The target is a RapZ C-terminal domain-containing protein.

Target sequence: MLKPMTPHHTASAKVVVRSIGTRHPDAIGLLRSGLYFDLGHLRNPHADRIMRYKTGLSEDVRAHVLSTPGATHLAVQIAEAAKAQLYSFANRNQDPVTVTLACSGGRHRSVVMAEQVAEYLDIDDVPAAVEHLHIHASVIE

Starting minibinder sequence: ISDIRFMAPRPDTDDPGLYEHDVPASDLELIRDEGDSRIYRARLPDGSSRLVRVFGVIDPDDGEFVPLAIHVLPEAELQ

In silico complex, binder last:
């Protein structure tokens, strides 16, 4: 079960980082706004018999995804893209920015990366919220 | 750069949904090199194109740019 990372930040978030799975029917509506990153090239824990039944919130799945060379730097790059959009001249009202991170199932790679991106934003004092839209699909039900 | 794959809507189609776009390296036109990322125009089989920012790493053994993430850009990004 996913716990909110920062409940008070959710109410005042400037960046909302969403994890999704592209194989789910409701994913298409999420490409119309904000930033969208396809993470399908990252290492996929689903091939491991044990990790496939876990989520990106478990430490072994997180470690597996982040072992992809460059993955931790990628999380920084995504956070910087979100900040660039948030503070851009075109966004004078500083409307919240949505960042959508996708993999096929929405349970592993996108979950890990969304948590990592939000962590970097918190380090930079940018209030961020995380929404895992498909994390519960198979394991919870 | 190696071939890239990403999920996105088909441009100019009545069939809504996310589709897999499998783009061989020969169909990627480099628009801008940003260092740790590159902007490409990806030619699709239907004759249309999509603008993408590819995040990746340089393989130290052969110098190849290895994709990690595809940031699908709005077409207005280059205007």
């Amino acid at each position: 079960m996913l716990k909110p990372m920062t409940p008070h930040h959710t109410a005042s978030a400037k960046v909302v980082v969403r994890s999704i799975g592209t194989r789910h029917p409701d994913a298409i509506g999420l490409l119309r706004s904000g930033l969208y990153f396809d993470l399908g090239h990252l290492r996929n824990p689903h091939a491991d018999r044990i990790m496939r039944y876990k989520t990106g919130l478990s430490e072994d799945v997180r470690a597996h995804v982040l072992s992809t060379p460059g993955a931790t730097h990628l999380a920084v790059q995504i956070a910087e893209a979100a900040k660039a959009q948030l503070y851009s001249f075109a966004n004078r009202n500083q409307d919240p920015v949505t960042v959508t991170l996708a993999c096929s199932g929405g349970r592993h790679r996108s979950v890990v990366m969304a948590e990592q991106v939000a962590e970097y934003l918190d380090i930079d004092d940018v209030p961020a919220a995380v929404e895992h839209l498909h994390i519960h699909a198979s394991v919870i039900e | 750069i190696s071939d890239i794959r990403f999920m996105a809507p088909r441009p100019d189609t009545d069939d809504p949904g996310l589709y897999e776009h499998d783009v061989p390296a020969s169909d990627l036109e480099l628009i801008r090199d940003e260092g740790d990322s590159r902007i490409y125009r990806a030619r699709l089989p239907d004759g249309s194109s999509r603008l993408v920012r590819v995040f990746g790493v340089i393989d130290p053994d052969d110098g190849e740019f290895v994709p990690l993430a595809i940031h699908v850009l709005p077409e207005a990004e280059l205007q």

Every structure and binding outcome here is a computed prediction, with no experimental measurement behind it.

## Variant 1: Met7

Does changing the binder's Met7 to Val affect binding?

Result: It seems to, and predicted binding improves. In the binder's first strand, either residue rests against target Thr22 and makes backbone hydrogen bonds to target Tyr36 and Asp38. The contacts don't explain the gain, though valine's branched shape suits a strand and may steady this one. Val7 enters the working design.

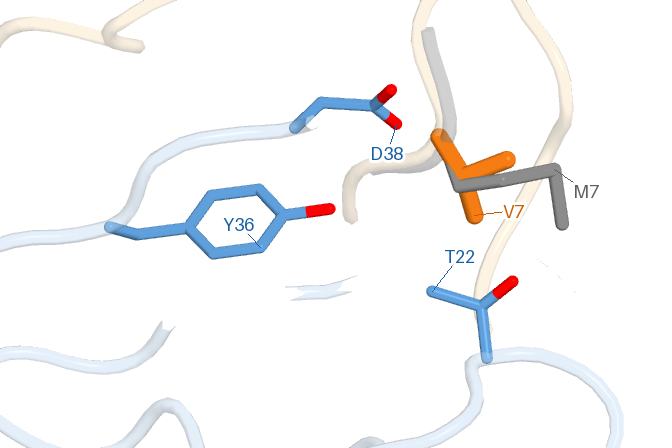
Met7 to Val, with the old side chain in gray, the new one in orange, and target Thr22, Tyr36 and Asp38 in blue. These views use one predicted model apiece and draw its polar contacts as dashes; the description keeps to bonds found in a majority of the models.

## Variant 2: Phe55 and Leu68

With Phe55 to Ser and Leu68 to Met, does the variant bind better or worse than the working design?

Result: Worse; predicted binding drops sharply. In the fifth strand, Phe55 covers target Phe37, Leu74 and Gln77, whereas serine only grazes the last two. In the sixth, Met68 keeps target Gly70 but trades Leu42 for Ala71 and Leu74. Losing the aromatic cover is a plausible cause, although neither edit is tested alone.

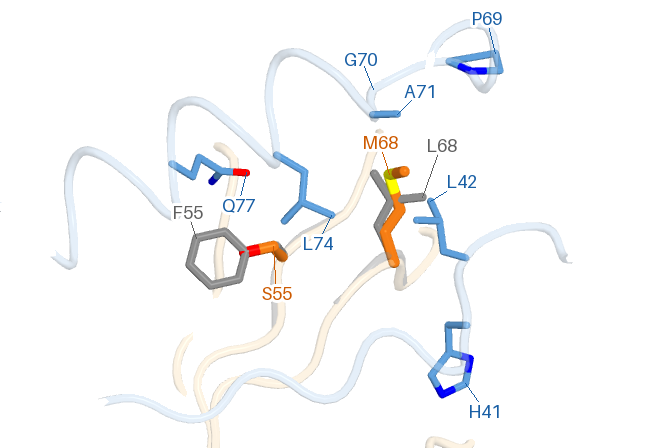
Phe55 to Ser and Leu68 to Met, near target Leu42, Gly70, Leu74 and Gln77.

## Variant 3: Arg5 and Val7

Do Arg5 to Ala and Val7 to Phe leave binding better or worse?

Result: Worse, by prediction. Both first-strand positions keep their backbone hydrogen bonds, and Phe7 meets target Thr22 as valine does. The contacts reveal neither the cause nor the edit responsible.

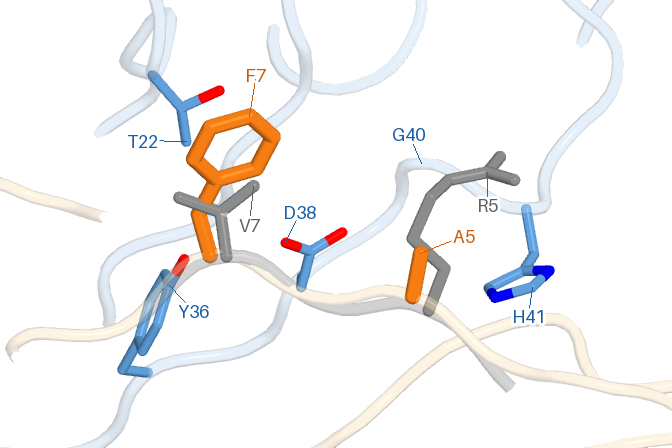
Arg5 to Ala and Val7 to Phe, beside target Thr22, Tyr36, Asp38 and His41.

## Variant 4: Asp3 and Val72

What is the expected effect of Asp3 to Asn with Val72 to Ile?

Result: They are expected to enhance binding. Loop residue 3 loses its negative charge and still only brushes target His41. In the sixth strand, Ile72 preserves the backbone pairing and packing with target Tyr36. Its extra carbon may fit that ring more snugly, but either edit could be responsible. Both are kept.

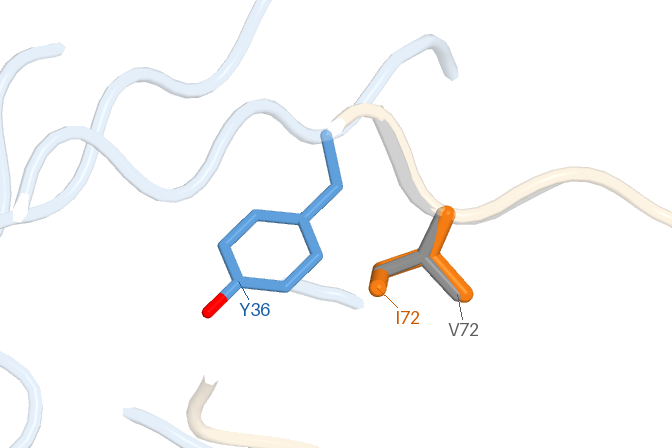
Val72 to Ile against target Tyr36.

## Variant 5: Pro16

What is the binding verdict on Pro16 to Asp?

Result: Indifferent, with no real change predicted. The loop proline skims target Ile28, while aspartate forms a salt bridge with target Arg32. The cost of drawing both charges out of water may offset their attraction. Pro16 stays in the working design.

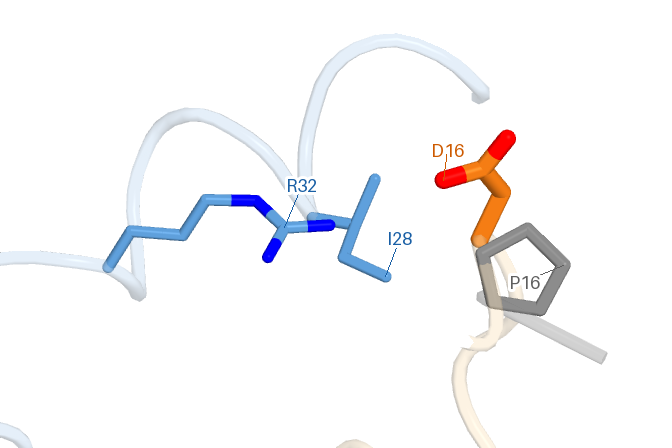
Pro16 to Asp, with target Ile28 and Arg32.

## Variant 6: Phe6

Does binding drop with Phe6 to Asp?

Result: Yes, predicted binding drops steeply. In the first strand, Phe6 lies against target Asp38. Aspartate finds no lasting partner, and the binder's neighboring Val7 loses its backbone hydrogen bonds to target Tyr36 and Asp38. Repulsion between the two aspartates probably pushes the strand away.

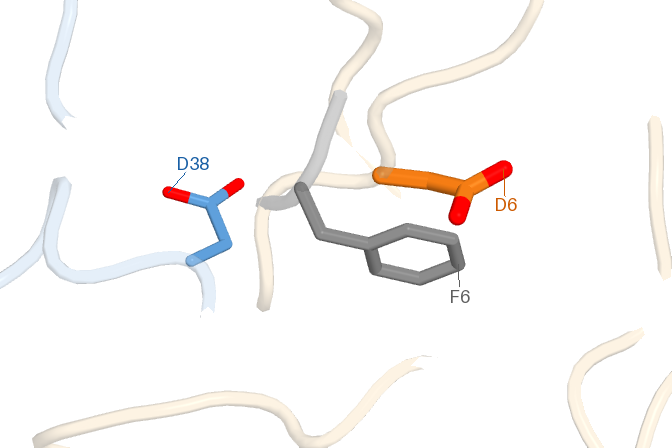
Phe6 to Asp beside target Asp38.

## Variant 7: Val7, Leu18, Pro67 and Leu68

Do Val7 to Thr, Leu18 to Phe, Pro67 to Trp and Leu68 to Tyr together affect binding?

Result: They seem to, and predicted binding weakens. All four positions keep their partners. Phe18 also reaches target Tyr36, Tyr68 adds target Leu74, and binder Pro9 gains target Leu31 and Tyr36. However, binder Arg5 and Ile70 lose their hold on target His41, and binder Phe6 leaves target Asp38. The larger rings may gain packing at the expense of the strands' fit.

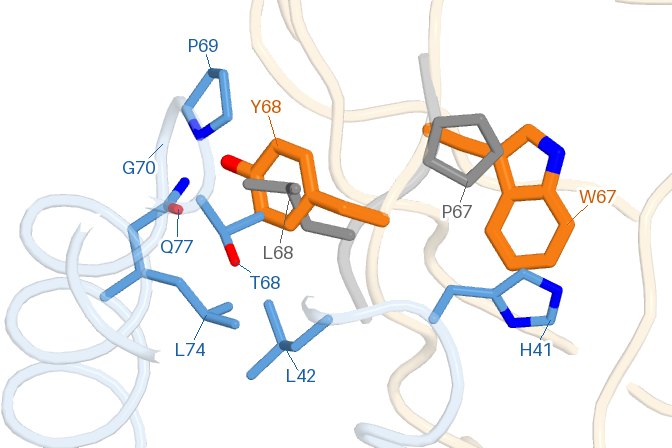
Pro67 to Trp and Leu68 to Tyr, near target His41, Leu42, Gly70 and Leu74.

## Variant 8: Leu68

With Leu68 to Phe alone, does the variant bind better or worse than the working design?

Result: Much worse, in the prediction. Leucine sits against target Leu42 and Gly70, while phenylalanine exchanges Leu42 for Leu74. Binder Pro9 gains target Leu31, but target His41 loses its hydrogen bond with binder Arg5 and its packing with binder Pro67. This suggests the ring is too bulky to let its neighbors settle.

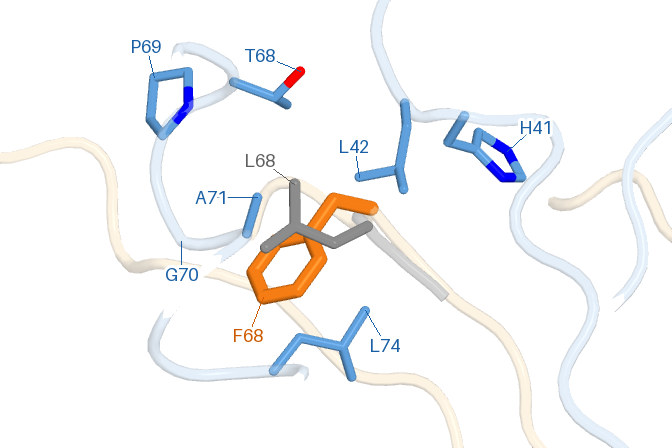
Leu68 to Phe among target His41, Leu42, Gly70 and Leu74.

## Variant 9: His71

Does His71 to Arg leave binding better or worse?

Result: Neither; modelled binding looks about equal. Either side chain extends from the sixth strand onto target Phe37. Binder Asp36 gains packing with target His73 and a hydrogen bond to Gln77, while binder Ile70 leaves target His41 and binder Ile72 loses its backbone pairing with target Tyr36. These shifts may cancel, and the edit is set aside.

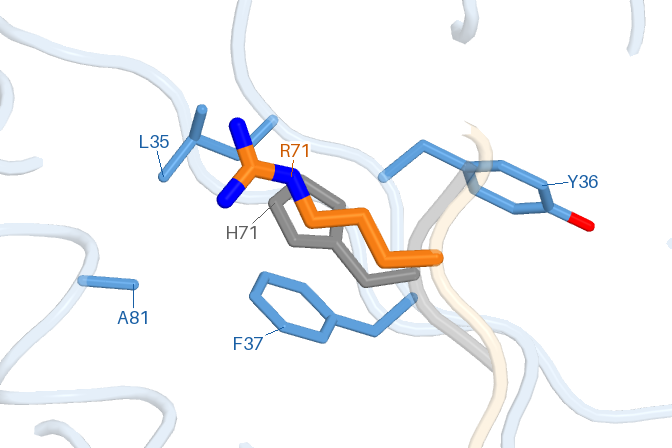
His71 to Arg, with target Leu35, Tyr36 and Phe37.

## Variant 10: Arg5 and Leu18

What should we expect from Arg5 to Gly with Leu18 to Ile?

Result: They are expected to diminish binding. Gly5 keeps the backbone hydrogen bond to target His41. In its loop, Ile18 retains target Thr22, Ile28 and Leu31 but loses Ala27. A poorer fit on this largely nonpolar patch could be responsible, as could a strand loosened by glycine.

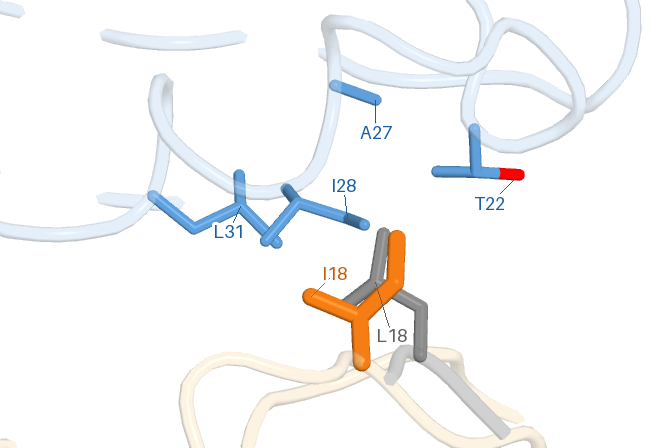
Leu18 to Ile, beside target Thr22, Ala27, Ile28 and Leu31.

## Variant 11: Leu68 and Ile72

What is the verdict on Leu68 to Tyr with Ile72 to Pro?

Result: Unfavorable, with far weaker predicted binding. The binder docks differently. Residue 68 leaves target Leu42 and Gly70 for Pro25 and Ile140, and residue 72 leaves target Tyr36 for His136. Proline has no backbone NH and pairs poorly in strands, which may undo the original arrangement, though tyrosine's bulk could contribute.

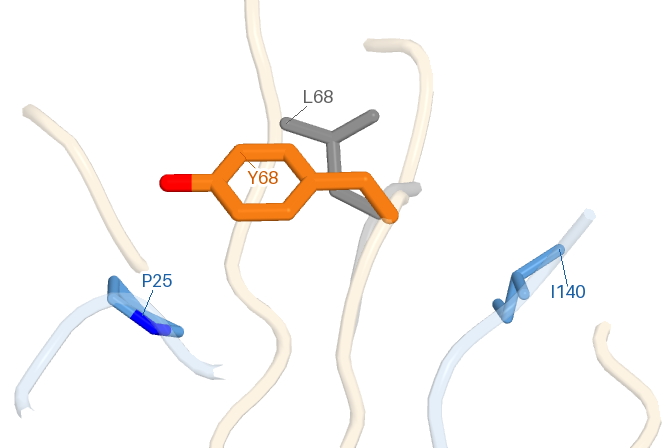
Leu68 to Tyr near target Pro25 and Ile140, with the old binder laid onto the new pose.

## Variant 12: His71

Does binding drop with His71 to Leu?

Result: No, predicted binding holds steady. Leucine keeps target Phe37 and adds Leu35, while binder Asp36 gains a hydrogen bond to target Gln77. Extra nonpolar contact here apparently brings little, and the edit is not kept.

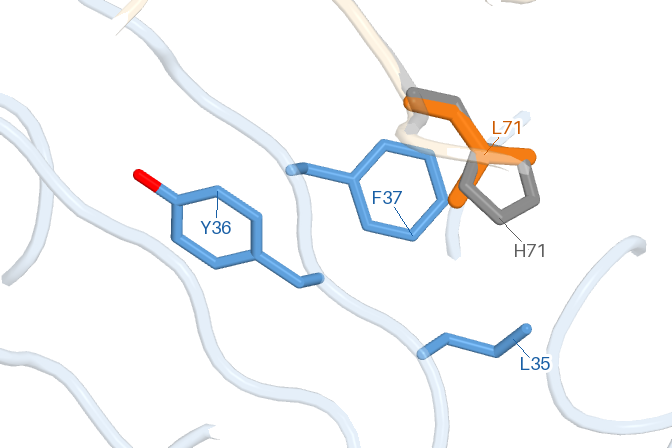
His71 to Leu, with target Leu35, Tyr36 and Phe37.

## Variant 13: Ile1, Pro16, Leu68 and His71

Do Ile1 to Met, Pro16 to Asp, Leu68 to Thr and His71 to Gln affect binding?

Result: They seem to, and computed binding improves. Residue 1 still has no lasting target partner, Asp16 only skims target Ile28 as proline does, and Gln71 stays on target Phe37. The clearest change is at binder position 68, where leucine's packing with target Leu42 and Gly70 gives way to light contact with those two and with His41, Pro69 and Leu74.

A smaller, strand-friendly threonine may sit more easily beside these target loops, but its contribution is not isolated. All four edits join the working design.

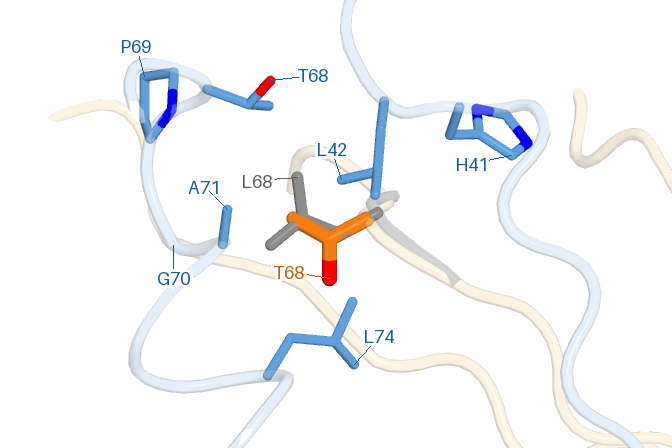
Binder Leu68 to Thr among target His41, Leu42, Pro69, Gly70 and Leu74.

## Variant 14: Arg5, Pro9, Asp36 and Thr68

With Arg5 to Asn, Pro9 to Phe, Asp36 to Ser and Thr68 to Trp, does the variant bind better or worse?

Result: Worse; predicted binding falls a long way. Asn5 keeps the backbone hydrogen bond to target His41 but loses arginine's packing there. In the binder's loops, Phe9 adds target Arg32, and residue 36 moves its hydrogen bond from target His73 to Gln77. Trp68 rests only on target Pro69, while binder Pro67 loses target His41 and binder Leu18 loses target Thr22. Crowding at position 68 would echo variant 8, though any of the edits may contribute.

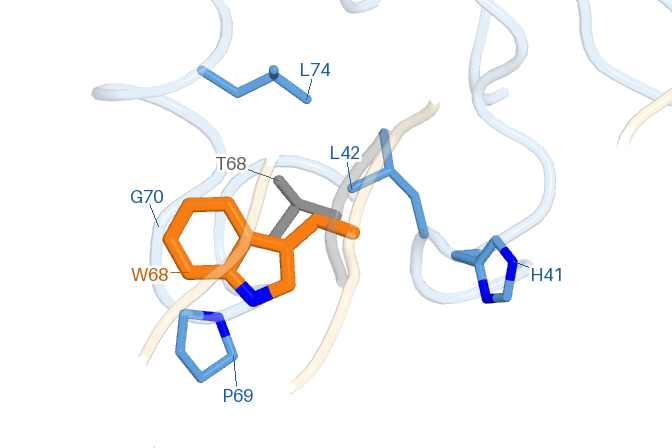
Binder Thr68 to Trp, near target His41, Leu42, Pro69, Gly70 and Leu74.

## Variant 15: Pro9, Arg10, Ile70 and Gln71

Do Pro9 to Asp, Arg10 to His, Ile70 to Leu and Gln71 to His leave binding better or worse?

Result: Far worse, as modelled. The binder takes another pose, with residue 70 pairing its backbone with target Ser138 instead of Asp38, and residue 71 leaving target Phe37 for His24 and Ala137. Asp9 gives up proline's contacts with target Ile28 and Leu31, and residue 10 remains unengaged. A charge facing that nonpolar patch, or the loss of isoleucine's strand preference, might prompt the move.

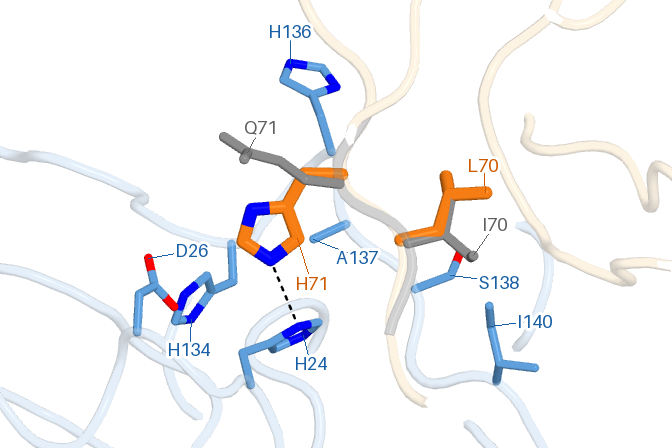
Ile70 to Leu and Gln71 to His near target His24, Ala137, Ser138 and Ile140, with the old binder laid onto the new pose.

## Variant 16: Arg50

What is the expected effect of Arg50 to Gln?

Result: It is expected to enhance binding. The edit removes a positive charge from the fifth strand, but neither side chain consistently meets the target, so the contacts leave the gain unexplained. Gln50 is carried forward.

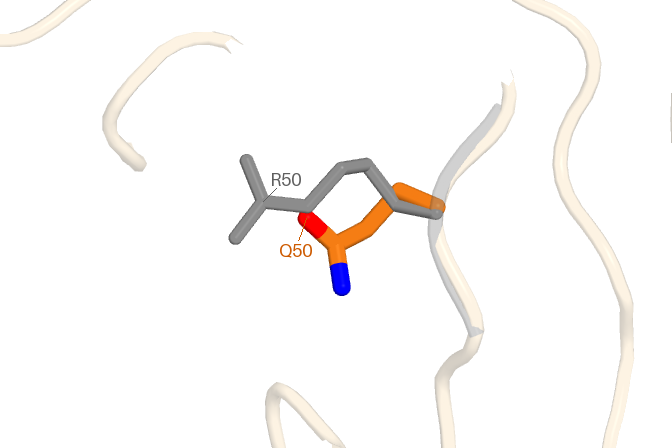
Arg50 to Gln, with no target residue close enough to draw.

## Variant 17: Asp15, Asp16, Asp36 and Gln71

What is the verdict on Asp15 to Glu, Asp16 to Gly, Asp36 to Glu and Gln71 to Met?

Result: Indifferent; predicted binding is much the same. Loop residues 15 and 16 give up faint contacts with target Arg32. Glu36 adds packing to the hydrogen bond with target His73, and Met71 reaches target Leu35 as well as Phe37, while binder Leu18 loses target Leu31. Gains and losses may balance, and none of these edits is kept.

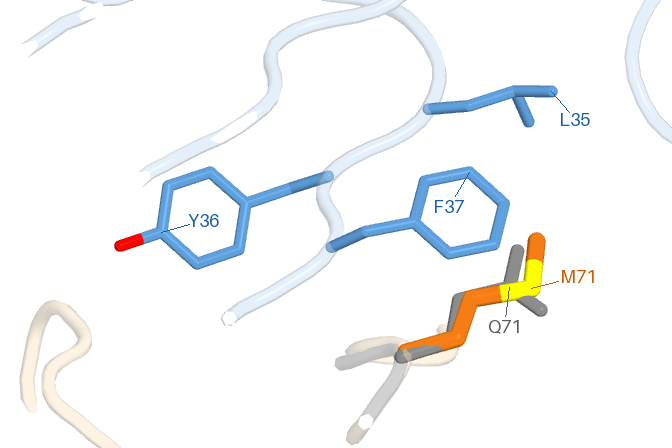
Gln71 to Met, with target Leu35, Tyr36 and Phe37.

## Variant 18: Val7 and Gln71

Does binding drop with Val7 to Met and Gln71 to Phe?

Result: Yes, predicted binding drops greatly. In the working design, Val7 engages target Thr22, Tyr36 and Asp38, and Gln71 meets target Phe37. The variant cannot be placed reliably on the target, so its contacts are unknown. Restoring methionine reverses an earlier gain, but phenylalanine's share of the loss cannot be separated.

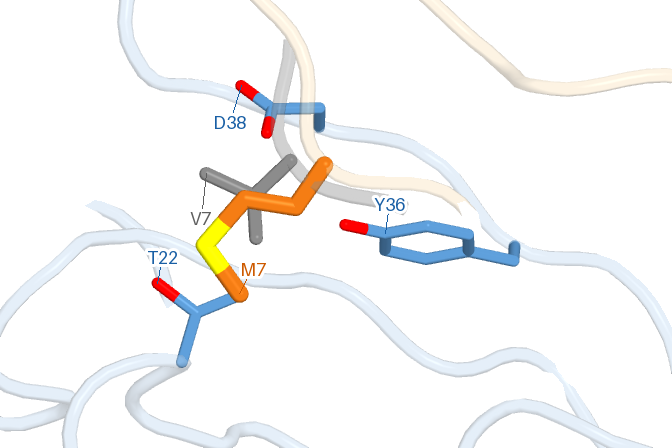
Val7 to Met near target Thr22, Tyr36 and Asp38, with the variant laid onto the earlier design's pose.

## What the predictions favor

The best design overall is variant 16, predicted to bind far better than the start. It carries Ile1 to Met, Asp3 to Asn, Met7 to Val, Pro16 to Asp, Arg50 to Gln, Leu68 to Thr, His71 to Gln and Val72 to Ile, and its interface is modelled with confidence.

Final sequence: MSNIRFVAPRPDTDDDGLYEHDVPASDLELIRDEGDSRIYRARLPDGSSQLVRVFGVIDPDDGEFVPTAIQILPEAELQ

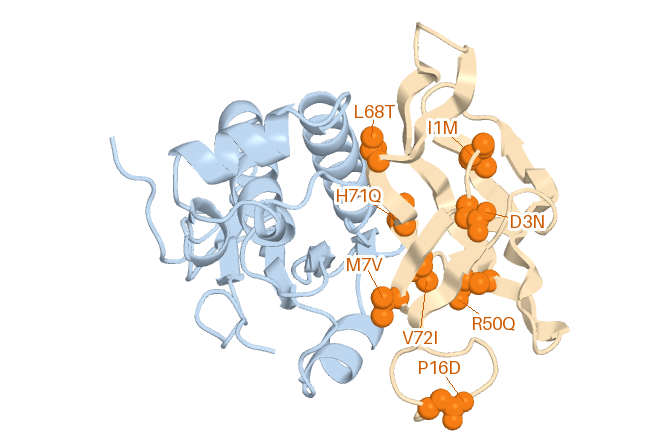
The final complex, with the target in pale blue, the binder in pale orange and the side chains that differ from the start as orange spheres.

The predictions favor a binder that seats two strands along the target's stretch from Tyr36 to His41. In the sixth strand, binder Ile70 and Ile72 pair with the backbone of target Asp38 and Tyr36, and branched nonpolar residues appear to suit both places. In the first, Arg5 and Val7 supply backbone hydrogen bonds, with valine preferred over methionine and the uncharged ring of Phe6 between them.

Around this core, the favored design keeps aromatic Phe55 over target Phe37 and Leu74, nonpolar Pro9 and Leu18 by the target's Ile28 helix, and Pro67 against target His41. Binder Asp36 provides a hydrogen bond to target His73. Binder position 68 fares best in a design with the small threonine, while position 71 tolerates polar and nonpolar side chains alike.

The predictions argue against aspartate at binder position 6 and an aromatic ring at 68. Less certainly, because these came with other edits, they also disfavor serine at 55, aspartate at 9 and proline at 72. An added salt bridge or nonpolar contact does not by itself promise stronger predicted binding, especially when the strands lose their hold on target Asp38 and His41.